Substitutions in an antibody designed against an HPr domain-containing protein

The target is an HPr domain-containing protein from Oscillospiraceae: MIQKTFTLHSQYGFHLRPAQVMVETMTPFASDIHIQTGNDSEADAKSLLGLMSLGLADRQSVQVEISGSDEAEAMSAMEQLFQTNFGE

The starting antibody Fv, numbered sequentially along each chain: VH: QVQLVQSGAEVKKPGSSVKVSCKASGGYFVVDSISWVRQAPGQGLEYLGWIEALFDITKYNEKFKGRVTITADKSTSTAYMELSSLRSEDTAVYYCARDAVDEETNYLLQYWGQGTMVTVSS VL: DVVMTQSPLSLPVTLGQPASISCRSSQSLVKGVGITYLYWFQQRPGQSPRRLIYKVSNRDSGVPDRFSGSGSGTDFTLKISRVEAEDVGVYYCMQMIQGIWTFGQGTKLEIK

This is the structural model for those sequences.
């Protein structure tokens, strides 16, 4: 299991397009990938509705946890998503 | 059952404005994306822009900058496209398209309205 | 500006035979971690457009498996393995690399 904290840089938060990009990017990995915010909010990075329900805002910090056989590759892809701002 | 129903055909004079409605039923309208596309008679498809109602996000094709306004009314699940300063070249069928979040498939399912003919003539 | 160029613009096909439509973009449609923003649409006579293929090769819900998409970078292909009567219409490729949709000119498929 590996963990990393990211900060979202999106004027409109984690709206439909970045959520779809995350789901499409993460679904091929075998690892379990979870995104956590605050005390009670968490979603599967492979669940479109789950991600939309988080209500992630601009400049919000999130913790990503990845566990599985390809966890290193999945985290590298996650890093690229945040670095490229989900292609926005 | 997800459906999109558009307002009826309109005949407009040059220089006026038109506002086309697109009423959605079913699904989770607030999290969905609504796009607008037009098709002049005998021509291909041309994109106008989109709206995402949850965060009131819009993006427009620069070709129409300043003439197109896209809005949404969450309480009636209705999107609107208003095109101002109409020209004869704006004569087209205007379509709305919905990318709807589908929980069971974890995909965006796409639905199209029936189209609205807008005729601009003097 | 991304220009989408389709070939051929008119495609007469014998019923039951394969059909192939090419689409070329003026720039790469790959963004982010390798996502390719290329889509295919069908418009039957008198009907609204319908998305067939999303992100190069993924069939939309209800699209028959005789439709397939392929390609990479700037060159893409839509194939119909065996053309049926209901396949008559105009086919468009489309890109949305920056969130704005740009369509190709369309390819009119007819049964000869």
């Amino acid at each position: 299991m590996i963990q990393k904290t990211f900060t979202l840089h999106s004027q409109y938060g984690f709206h439909l397009r970045p959520a779809q990009v995350m789901v499409e990017t993460m679904t091929p990995f075998a690892s379990d990938i979870h995104i956590q915010t605050g005390n009670d909010s968490e979603a599967d990075a492979k669940s479109l509705l789950g991600l939309m329900s988080l209500g992630l805002a601009d400049r919000q910090s999130v913790q990503v946890e990845i566990s599985g056989s390809d966890e290193a590759e999945a985290m590298s892809a996650m890093e690229q998503l945040f670095q490229t701002n989900f292609g926005e | 059952q997800v459906q999109l129903v558009q307002s009826g055909a309109e005949v407009k004079k040059p220089g006026s404005s038109v506002k086309v409605s697109c009423k959605a039923s079913g699904g989770y309208f607030v999290v969905d994306s609504i796009s607008w596309v037009r098709q002049a008679p005998g021509q291909g498809l041309e994109y106008l822009g989109w709206i995402e109602a949850l965060f009131d996000i819009t993006k427009y094709n620069e070709k129409f900058k300043g003439r197109v306004t896209i809005t949404a009314d969450k309480s009636t699940s209705t999107a609107y496209m208003e095109l101002s300063s109409l020209r004869s070249e704006d004569t087209a069928v205007y379509y709305c398209a919905r990318d709807a979040v589908d929980e069971e498939t974890n995909y965006l399912l796409q639905y199209w309205g029936q189209g609205t003919m807008v005729t601009v003539s003097s | 500006d991304v220009v989408m160029t389709q070939s051929p613009l008119s495609l007469p096909v014998t019923l039951g035979q394969p059909a192939s439509i090419s689409c070329r973009s003026s720039q790469s449609l790959v963004k982010g971690v390798g996502i390719t923003y290329l889509y295919w649409f069908q418009q039957r006579p008198g009907q609204s457009p319908r998305r067939l293929i999303y992100k190069v090769s993924n069939r939309d819900s209800g699209v028959p498996d005789r439709f397939s998409g392929s390609g990479s970078g700037t060159d893409f292909t839509l194939k119909i393995s065996r053309v049926e009567a209901e396949d008559v219409g105009v086919y468009y490729c489309m890109q949305m690399i920056q969130g704005i949709w740009t369509f190709g000119q369309g390819t009119k498929l007819e049964i000869k």

All structures and binding effects here are computed estimates that experiments would have to confirm.

Does changing heavy-chain phenylalanine 55 to leucine and light-chain glycine 99 to leucine gain or lose affinity? The phenylalanine rests against target His15, while the glycine only grazes target Arg17.

Prediction: It gains a great deal, and this mutant becomes the template for further substitutions. Heavy-chain Leu55 lies against target Gly55 and Ala57, and light-chain Leu99 meets target Tyr12, His15 and Arg17. Heavy-chain Lys59 also gains a hydrogen bond to target Tyr12. Filling the space left by glycine plausibly helps, though the two leucines' contributions cannot be separated.

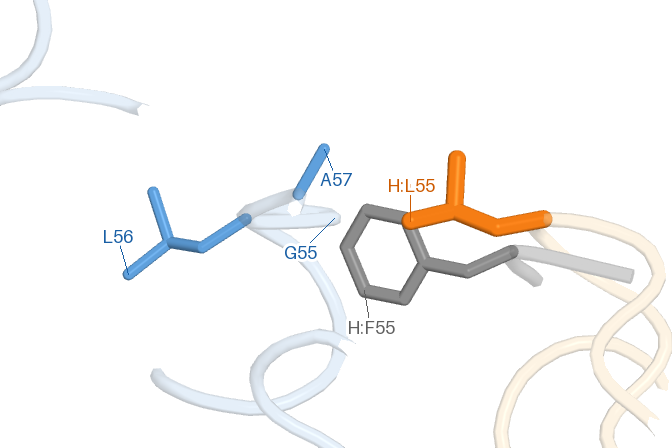
Heavy-chain phenylalanine 55 (gray, overlaid on the new pose) to leucine (orange), with target Gly55, Leu56 and Ala57 in blue. The close-ups each come from a single predicted structure, whose polar contacts are dashed; the text follows the consensus of the predictions, so the two can differ.

Could heavy-chain tyrosine 107 to threonine with light-chain methionine 96 to aspartate weaken the interaction? The tyrosine brushes target Leu48, and the methionine's backbone hydrogen-bonds to target Arg17.

Prediction: Unlikely; they should strengthen it, and both join the template. Light-chain Asp96 keeps the backbone bond and adds a salt bridge to target Arg17, while heavy-chain Thr107 remains peripheral. Pairing the arginine's positive charge is an attractive explanation, but the smaller heavy-chain residue may contribute too.

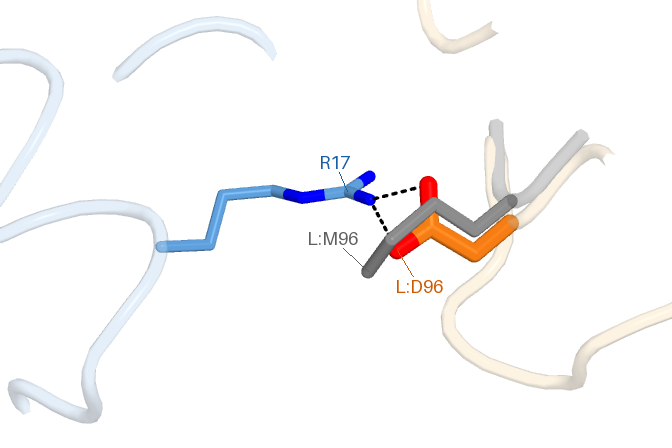
Light-chain methionine 96 to aspartate, beside target Arg17.

Would heavy-chain valine 31 to isoleucine and threonine 107 to isoleucine improve, impair or maintain binding? The valine sits against target Met52, and the threonine just reaches target Leu48.

Prediction: They likely impair it, so the template stays. Heavy-chain Ile31 still meets target Met52, but heavy-chain Ile107 finds no lasting partner. Heavy-chain Trp50 loses target Tyr12, and heavy-chain Leu55 loses target Gly55 and Ala57, suggesting an indirect cost.

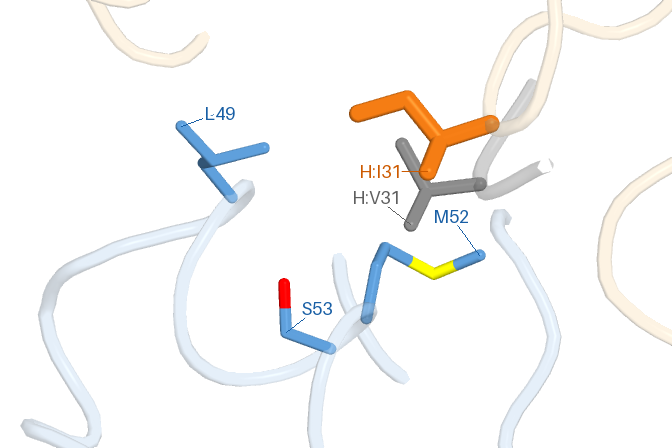
Heavy-chain valine 31 to isoleucine, with target Leu49, Met52 and Ser53.

Are heavy-chain tyrosine 28 to isoleucine and lysine 59 to leucine likely to strengthen binding? The tyrosine touches target Leu49, and the lysine lies along target Tyr12 and hydrogen-bonds to it.

Prediction: No, they are probably neutral, and neither is kept. Both new side chains retain their predecessors' partners, although the hydrogen bond disappears. That bond may be worth little, or extra packing elsewhere may offset its loss.

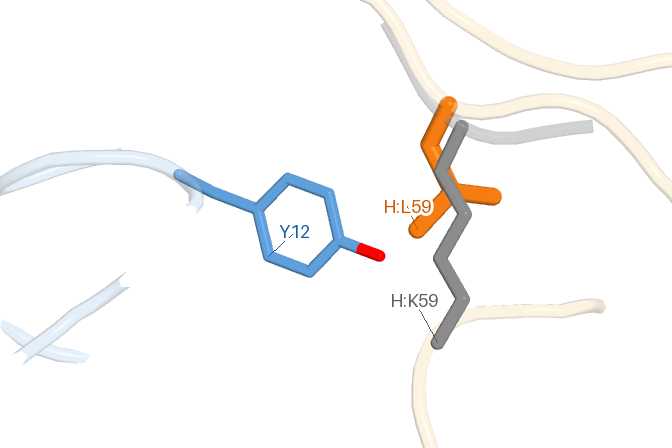
Heavy-chain lysine 59 to leucine, beside target Tyr12.

Might a mutant with heavy-chain tyrosine 28 to alanine and threonine 107 to isoleucine bind more poorly? In the template, the tyrosine leans on target Leu49 and the threonine skims target Leu48.

Prediction: Yes, poorer binding is expected, and the template stands. Neither new residue holds a contact, and heavy-chain Trp50 and Leu55 again lose packing. Both mutants with heavy-chain Ile107 share these losses, which casts suspicion on it without isolating it.

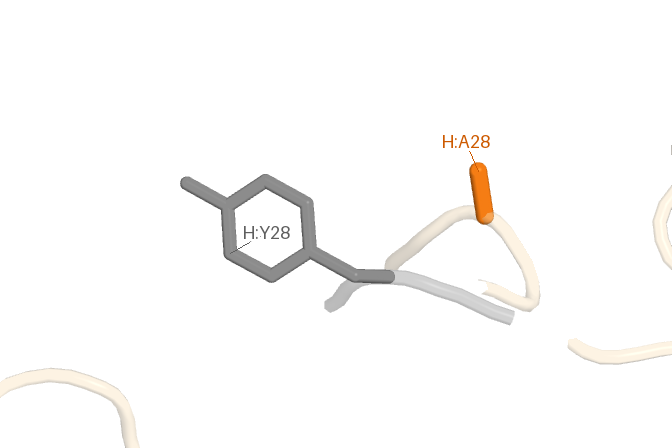
Heavy-chain tyrosine 28 to alanine, overlaid on the new pose, with no target residue near enough to draw.

Does changing light-chain lysine 31 to asparagine and valine 33 to lysine gain or lose affinity? The original lysine contacts target Gly87 and Glu88 near the like-charged Arg17, and the valine grazes target Val21 and Leu81.

Prediction: Neither; affinity is about the same, and the template is retained. Light-chain Asn31 hydrogen-bonds to the backbone of target Gly87, and light-chain Lys33 touches target Leu81 and Gly87. Removing one positive charge while adding another nearby may simply balance out.

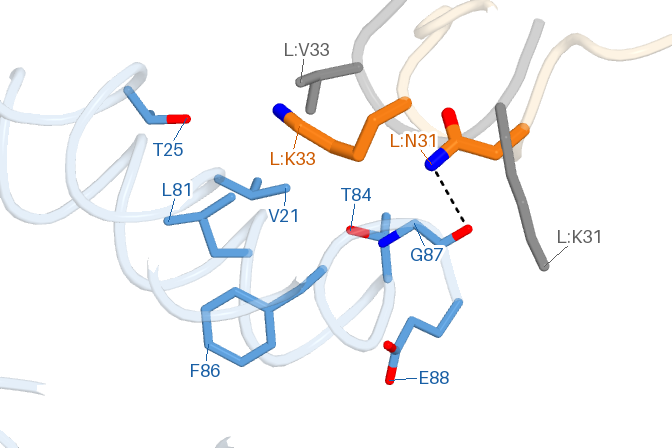
Light-chain lysine 31 to asparagine and valine 33 to lysine, with target residues including Val21, Leu81, Gly87 and Glu88.

Could light-chain tyrosine 37 to arginine and leucine 99 to tryptophan weaken the interaction? Both original residues lie against target Arg17, and the leucine also covers target Tyr12 and His15.

Prediction: Yes, they likely weaken it greatly, and both are dropped. Light-chain Arg37 forms a salt bridge with target Glu24, but the pose shifts, and light-chain Trp99 trades target Tyr12 and His15 for Gln20 and Val21. The tryptophan may be too bulky, and another positive charge may be unwelcome near target Arg17.

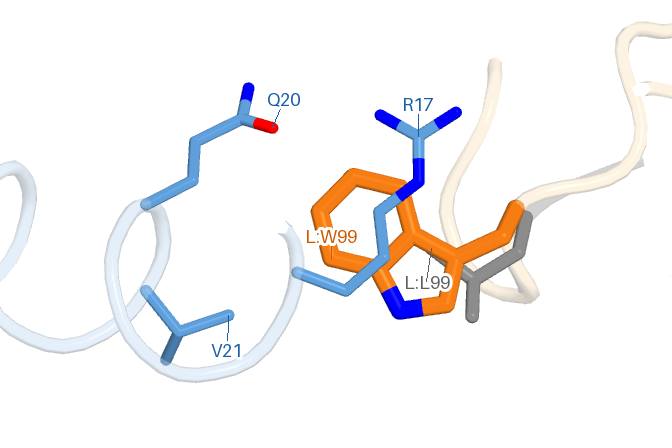
Light-chain leucine 99 to tryptophan, overlaid on the new pose, with target Arg17, Gln20 and Val21.

Would heavy-chain serine 33 to methionine, lysine 59 to tryptophan and valine 101 to glutamine, plus light-chain valine 33 to leucine, improve, impair or maintain binding? On the target, the originals respectively brush Leu16, hydrogen-bond to Tyr12, cover Leu48 and Leu49, and skim Val21 and Leu81.

Prediction: They likely impair it, so none is kept. The pose shifts, light-chain Leu33 nestles among target residues including Leu81 and Phe86, and heavy-chain Gln101 hydrogen-bonds to target Gln20. However, the glutamine lets go of target Leu49 and heavy-chain Trp59 hardly reaches target Tyr12, losses that may outweigh the gains.

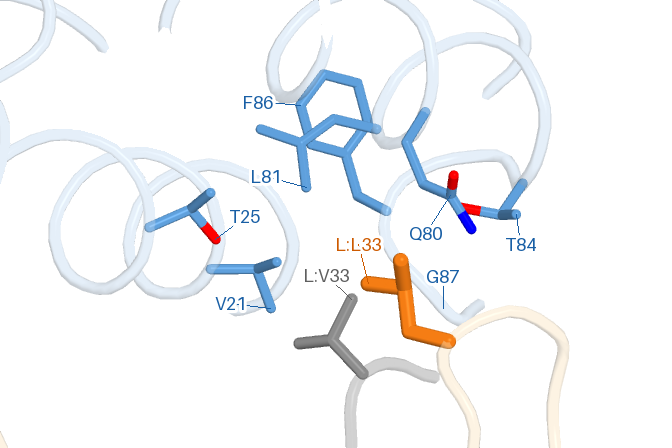
Light-chain valine 33 to leucine, with target residues including Gln80, Leu81, Thr84, Phe86 and Gly87.

Are heavy-chain tyrosine 28 to valine and serine 33 to leucine, with light-chain isoleucine 35 to tryptophan and leucine 99 to glutamine, likely to strengthen binding? On the target, the originals respectively touch Leu49, graze Leu16, brush Val21 and Glu24, and span Tyr12, His15 and Arg17.

Prediction: No, they probably weaken it, leaving the template unchanged. Light-chain Trp35 settles against target Gln20, Val21 and Glu24, and the two heavy-chain positions keep their contacts. Light-chain Gln99 holds only target Arg17, so uncovering the neighboring rings is a plausible cost.

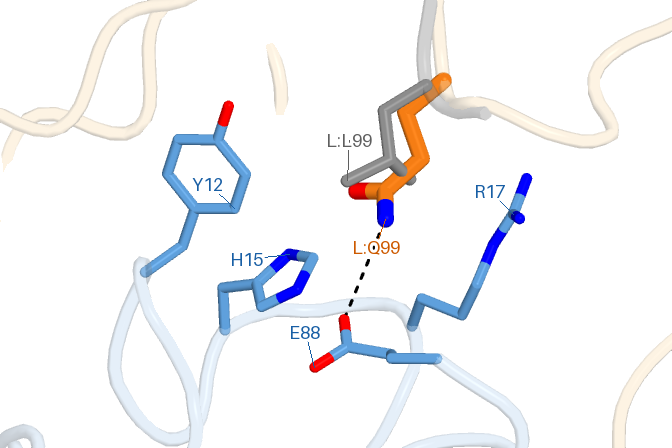
Light-chain leucine 99 to glutamine, with target Tyr12, His15, Arg17 and Glu88.

Might heavy-chain glutamate 52 to threonine and threonine 58 to serine, with light-chain isoleucine 35 to methionine and leucine 99 to phenylalanine, give poorer binding? The glutamate contacts target His15 and hydrogen-bonds to the target's Leu16 backbone. The others respectively graze target Tyr12, skim Val21 and Glu24, and cover Tyr12, His15 and Arg17.

Prediction: Yes, poorer binding is expected, and the mutant is set aside. Light-chain Phe99 keeps leucine's partners and adds target Glu88, and light-chain Met35 makes firmer contact. Neither new heavy-chain residue engages the target, so the lost backbone bond may be responsible.

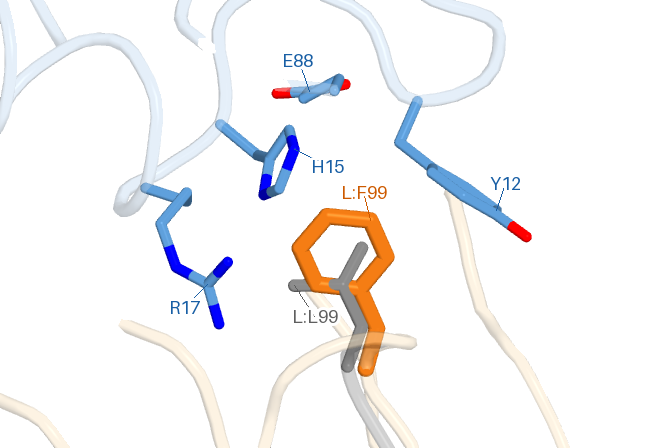
Light-chain leucine 99 to phenylalanine, with target Tyr12, His15, Arg17 and Glu88.

Does changing heavy-chain isoleucine 57 to serine and light-chain tyrosine 37 to histidine gain or lose affinity? The isoleucine rests on target Tyr12, and the tyrosine on target Arg17.

Prediction: Neither; affinity is essentially unchanged, and the template stays. Both contacts survive, and heavy-chain Ser57 hydrogen-bonds to the backbone of target Tyr12 as heavy-chain Lys59 loses its bond to that residue. This looks like an even trade.

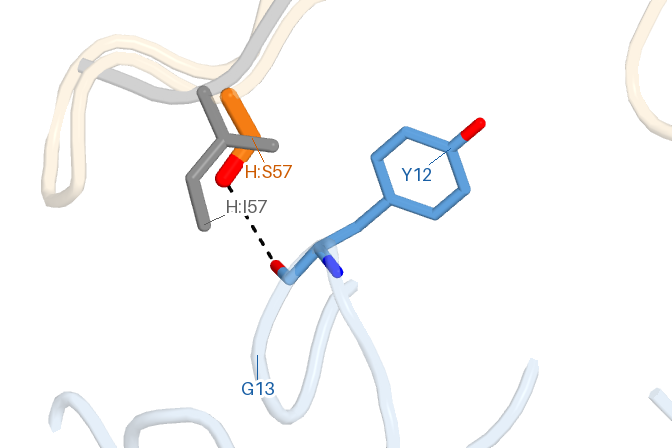
Heavy-chain isoleucine 57 to serine, with target Tyr12 and Gly13.

Could heavy-chain tyrosine 28 to arginine and leucine 108 to glycine weaken the interaction? The tyrosine meets target Leu49, and the leucine sits among target Leu16, Gln20 and Leu48.

Prediction: Yes, probably by a large margin, so neither is kept. Heavy-chain Arg28 has no stable contact, Gly108 scarcely reaches the target, and Glu52 loses its backbone hydrogen bond. Removing the leucine likely leaves a cavity against a largely hydrophobic surface, though the arginine may share the blame.

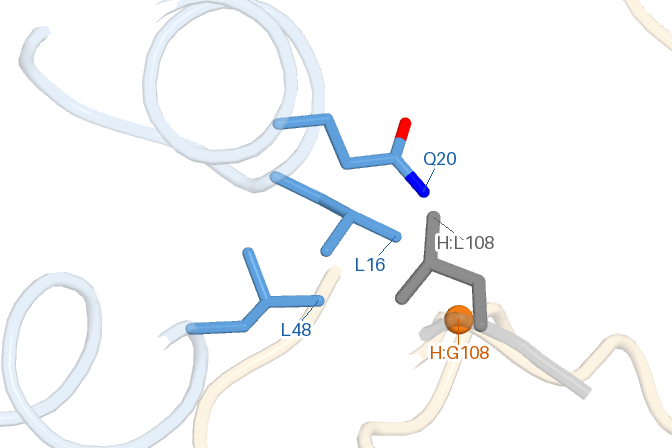
Heavy-chain leucine 108 to glycine, with target Leu16, Gln20 and Leu48.

Would heavy-chain valine 101 to leucine and light-chain leucine 99 to aspartate improve, impair or maintain binding? The valine covers target Leu48 and Leu49, and the light-chain leucine spans target Tyr12, His15 and Arg17.

Prediction: They likely impair it, and the template remains. Light-chain Asp99 forms a salt bridge with target Arg17 but abandons both rings, while heavy-chain Leu101 loses target Leu49. With light-chain Asp96 already pairing that arginine, a second acid may not repay the lost packing.

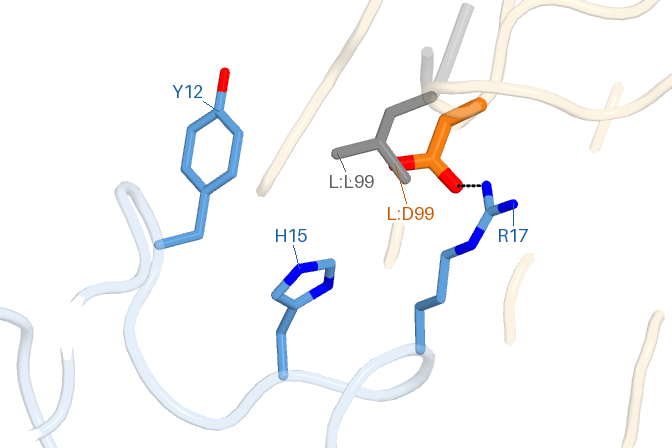
Light-chain leucine 99 to aspartate, with target Tyr12, His15 and Arg17.

Are heavy-chain glutamate 52 to tyrosine, threonine 58 to phenylalanine and asparagine 106 to tyrosine, plus light-chain glycine 32 to leucine, likely to strengthen binding? The glutamate hydrogen-bonds to the target backbone at Leu16, and the asparagine at Lys46 and Leu48. The threonine brushes target Tyr12, and the glycine target Gly87.

Prediction: No, they probably weaken it, and none carries forward. Heavy-chain Tyr52 bonds instead to the backbone of target Met52, heavy-chain Tyr106 disengages, and light-chain Leu32 reaches target Thr84. The new contacts seem not to compensate for the original backbone bonds.

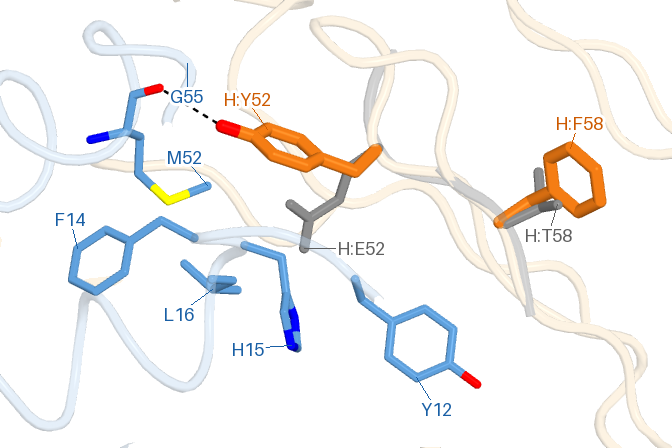
Heavy-chain glutamate 52 to tyrosine and threonine 58 to phenylalanine, with target residues including Tyr12, His15, Leu16 and Met52.

Might heavy-chain tyrosine 28 to phenylalanine, threonine 107 to glycine and leucine 108 to isoleucine, plus light-chain lysine 31 to serine, give poorer binding? On the target, the heavy-chain originals respectively touch Leu49, graze Leu48, and contact Leu16, Gln20 and Leu48. The lysine meets target Gly87 and Glu88, close to Arg17.

Prediction: No; this mutant should bind better, and it becomes the template. Heavy-chain Phe28 keeps target Leu49, heavy-chain Ile108 keeps target Leu16 and Gln20, and light-chain Val33 now rests on target Phe86 and Gly87. Light-chain Ser31 may help by relieving repulsion with target Arg17, but no single substitution can take the credit.

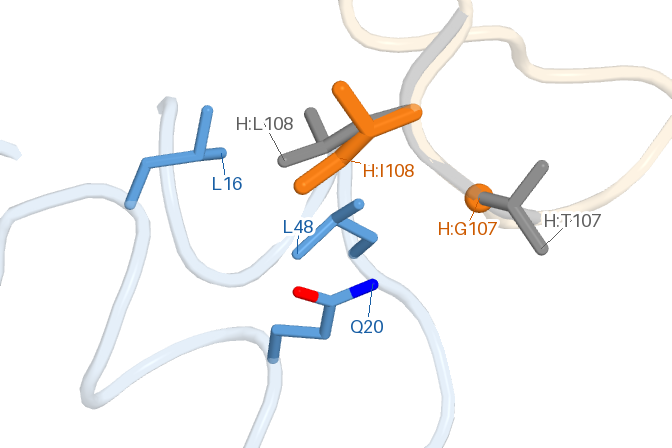
Heavy-chain leucine 108 to isoleucine and threonine 107 to glycine, with target Leu16, Gln20 and Leu48.

This mutant ranks best overall, with a confidently modelled interface and far better predicted binding than the start: VH: QVQLVQSGAEVKKPGSSVKVSCKASGGFFVVDSISWVRQAPGQGLEYLGWIEALLDITKYNEKFKGRVTITADKSTSTAYMELSSLRSEDTAVYYCARDAVDEETNGILQYWGQGTMVTVSS VL: DVVMTQSPLSLPVTLGQPASISCRSSQSLVSGVGITYLYWFQQRPGQSPRRLIYKVSNRDSGVPDRFSGSGSGTDFTLKISRVEAEDVGVYYCMQDIQLIWTFGQGTKLEIK

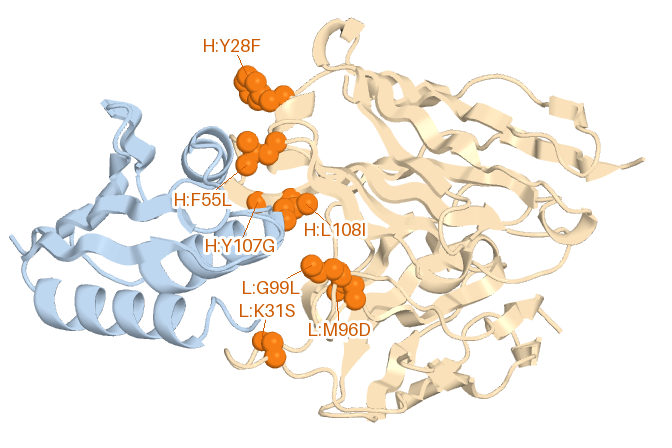
The final complex, with the target pale blue, the antibody pale orange and side chains that differ from the start as orange spheres.

The predictions favor surrounding target Arg17 with an acid at light-chain 96, a ring at light-chain 37 and a leucine at light-chain 99 that also covers target Tyr12 and His15. They favor nonpolar side chains at heavy-chain 28, 101 and 108 against target Leu16, Leu48 and Leu49, and leucine at heavy-chain 55 against target Gly55 and Ala57. Heavy-chain Glu52 and Asn106 supply hydrogen bonds to the target backbone, while heavy-chain 57 and 59 appear more tolerant.

Because the substitutions come in groups, the cautions are inferences. The predictions argue against isoleucine at heavy-chain 107, glycine at heavy-chain 108, polar or very bulky residues at light-chain 99, positive charge near target Arg17, and giving up those backbone hydrogen bonds.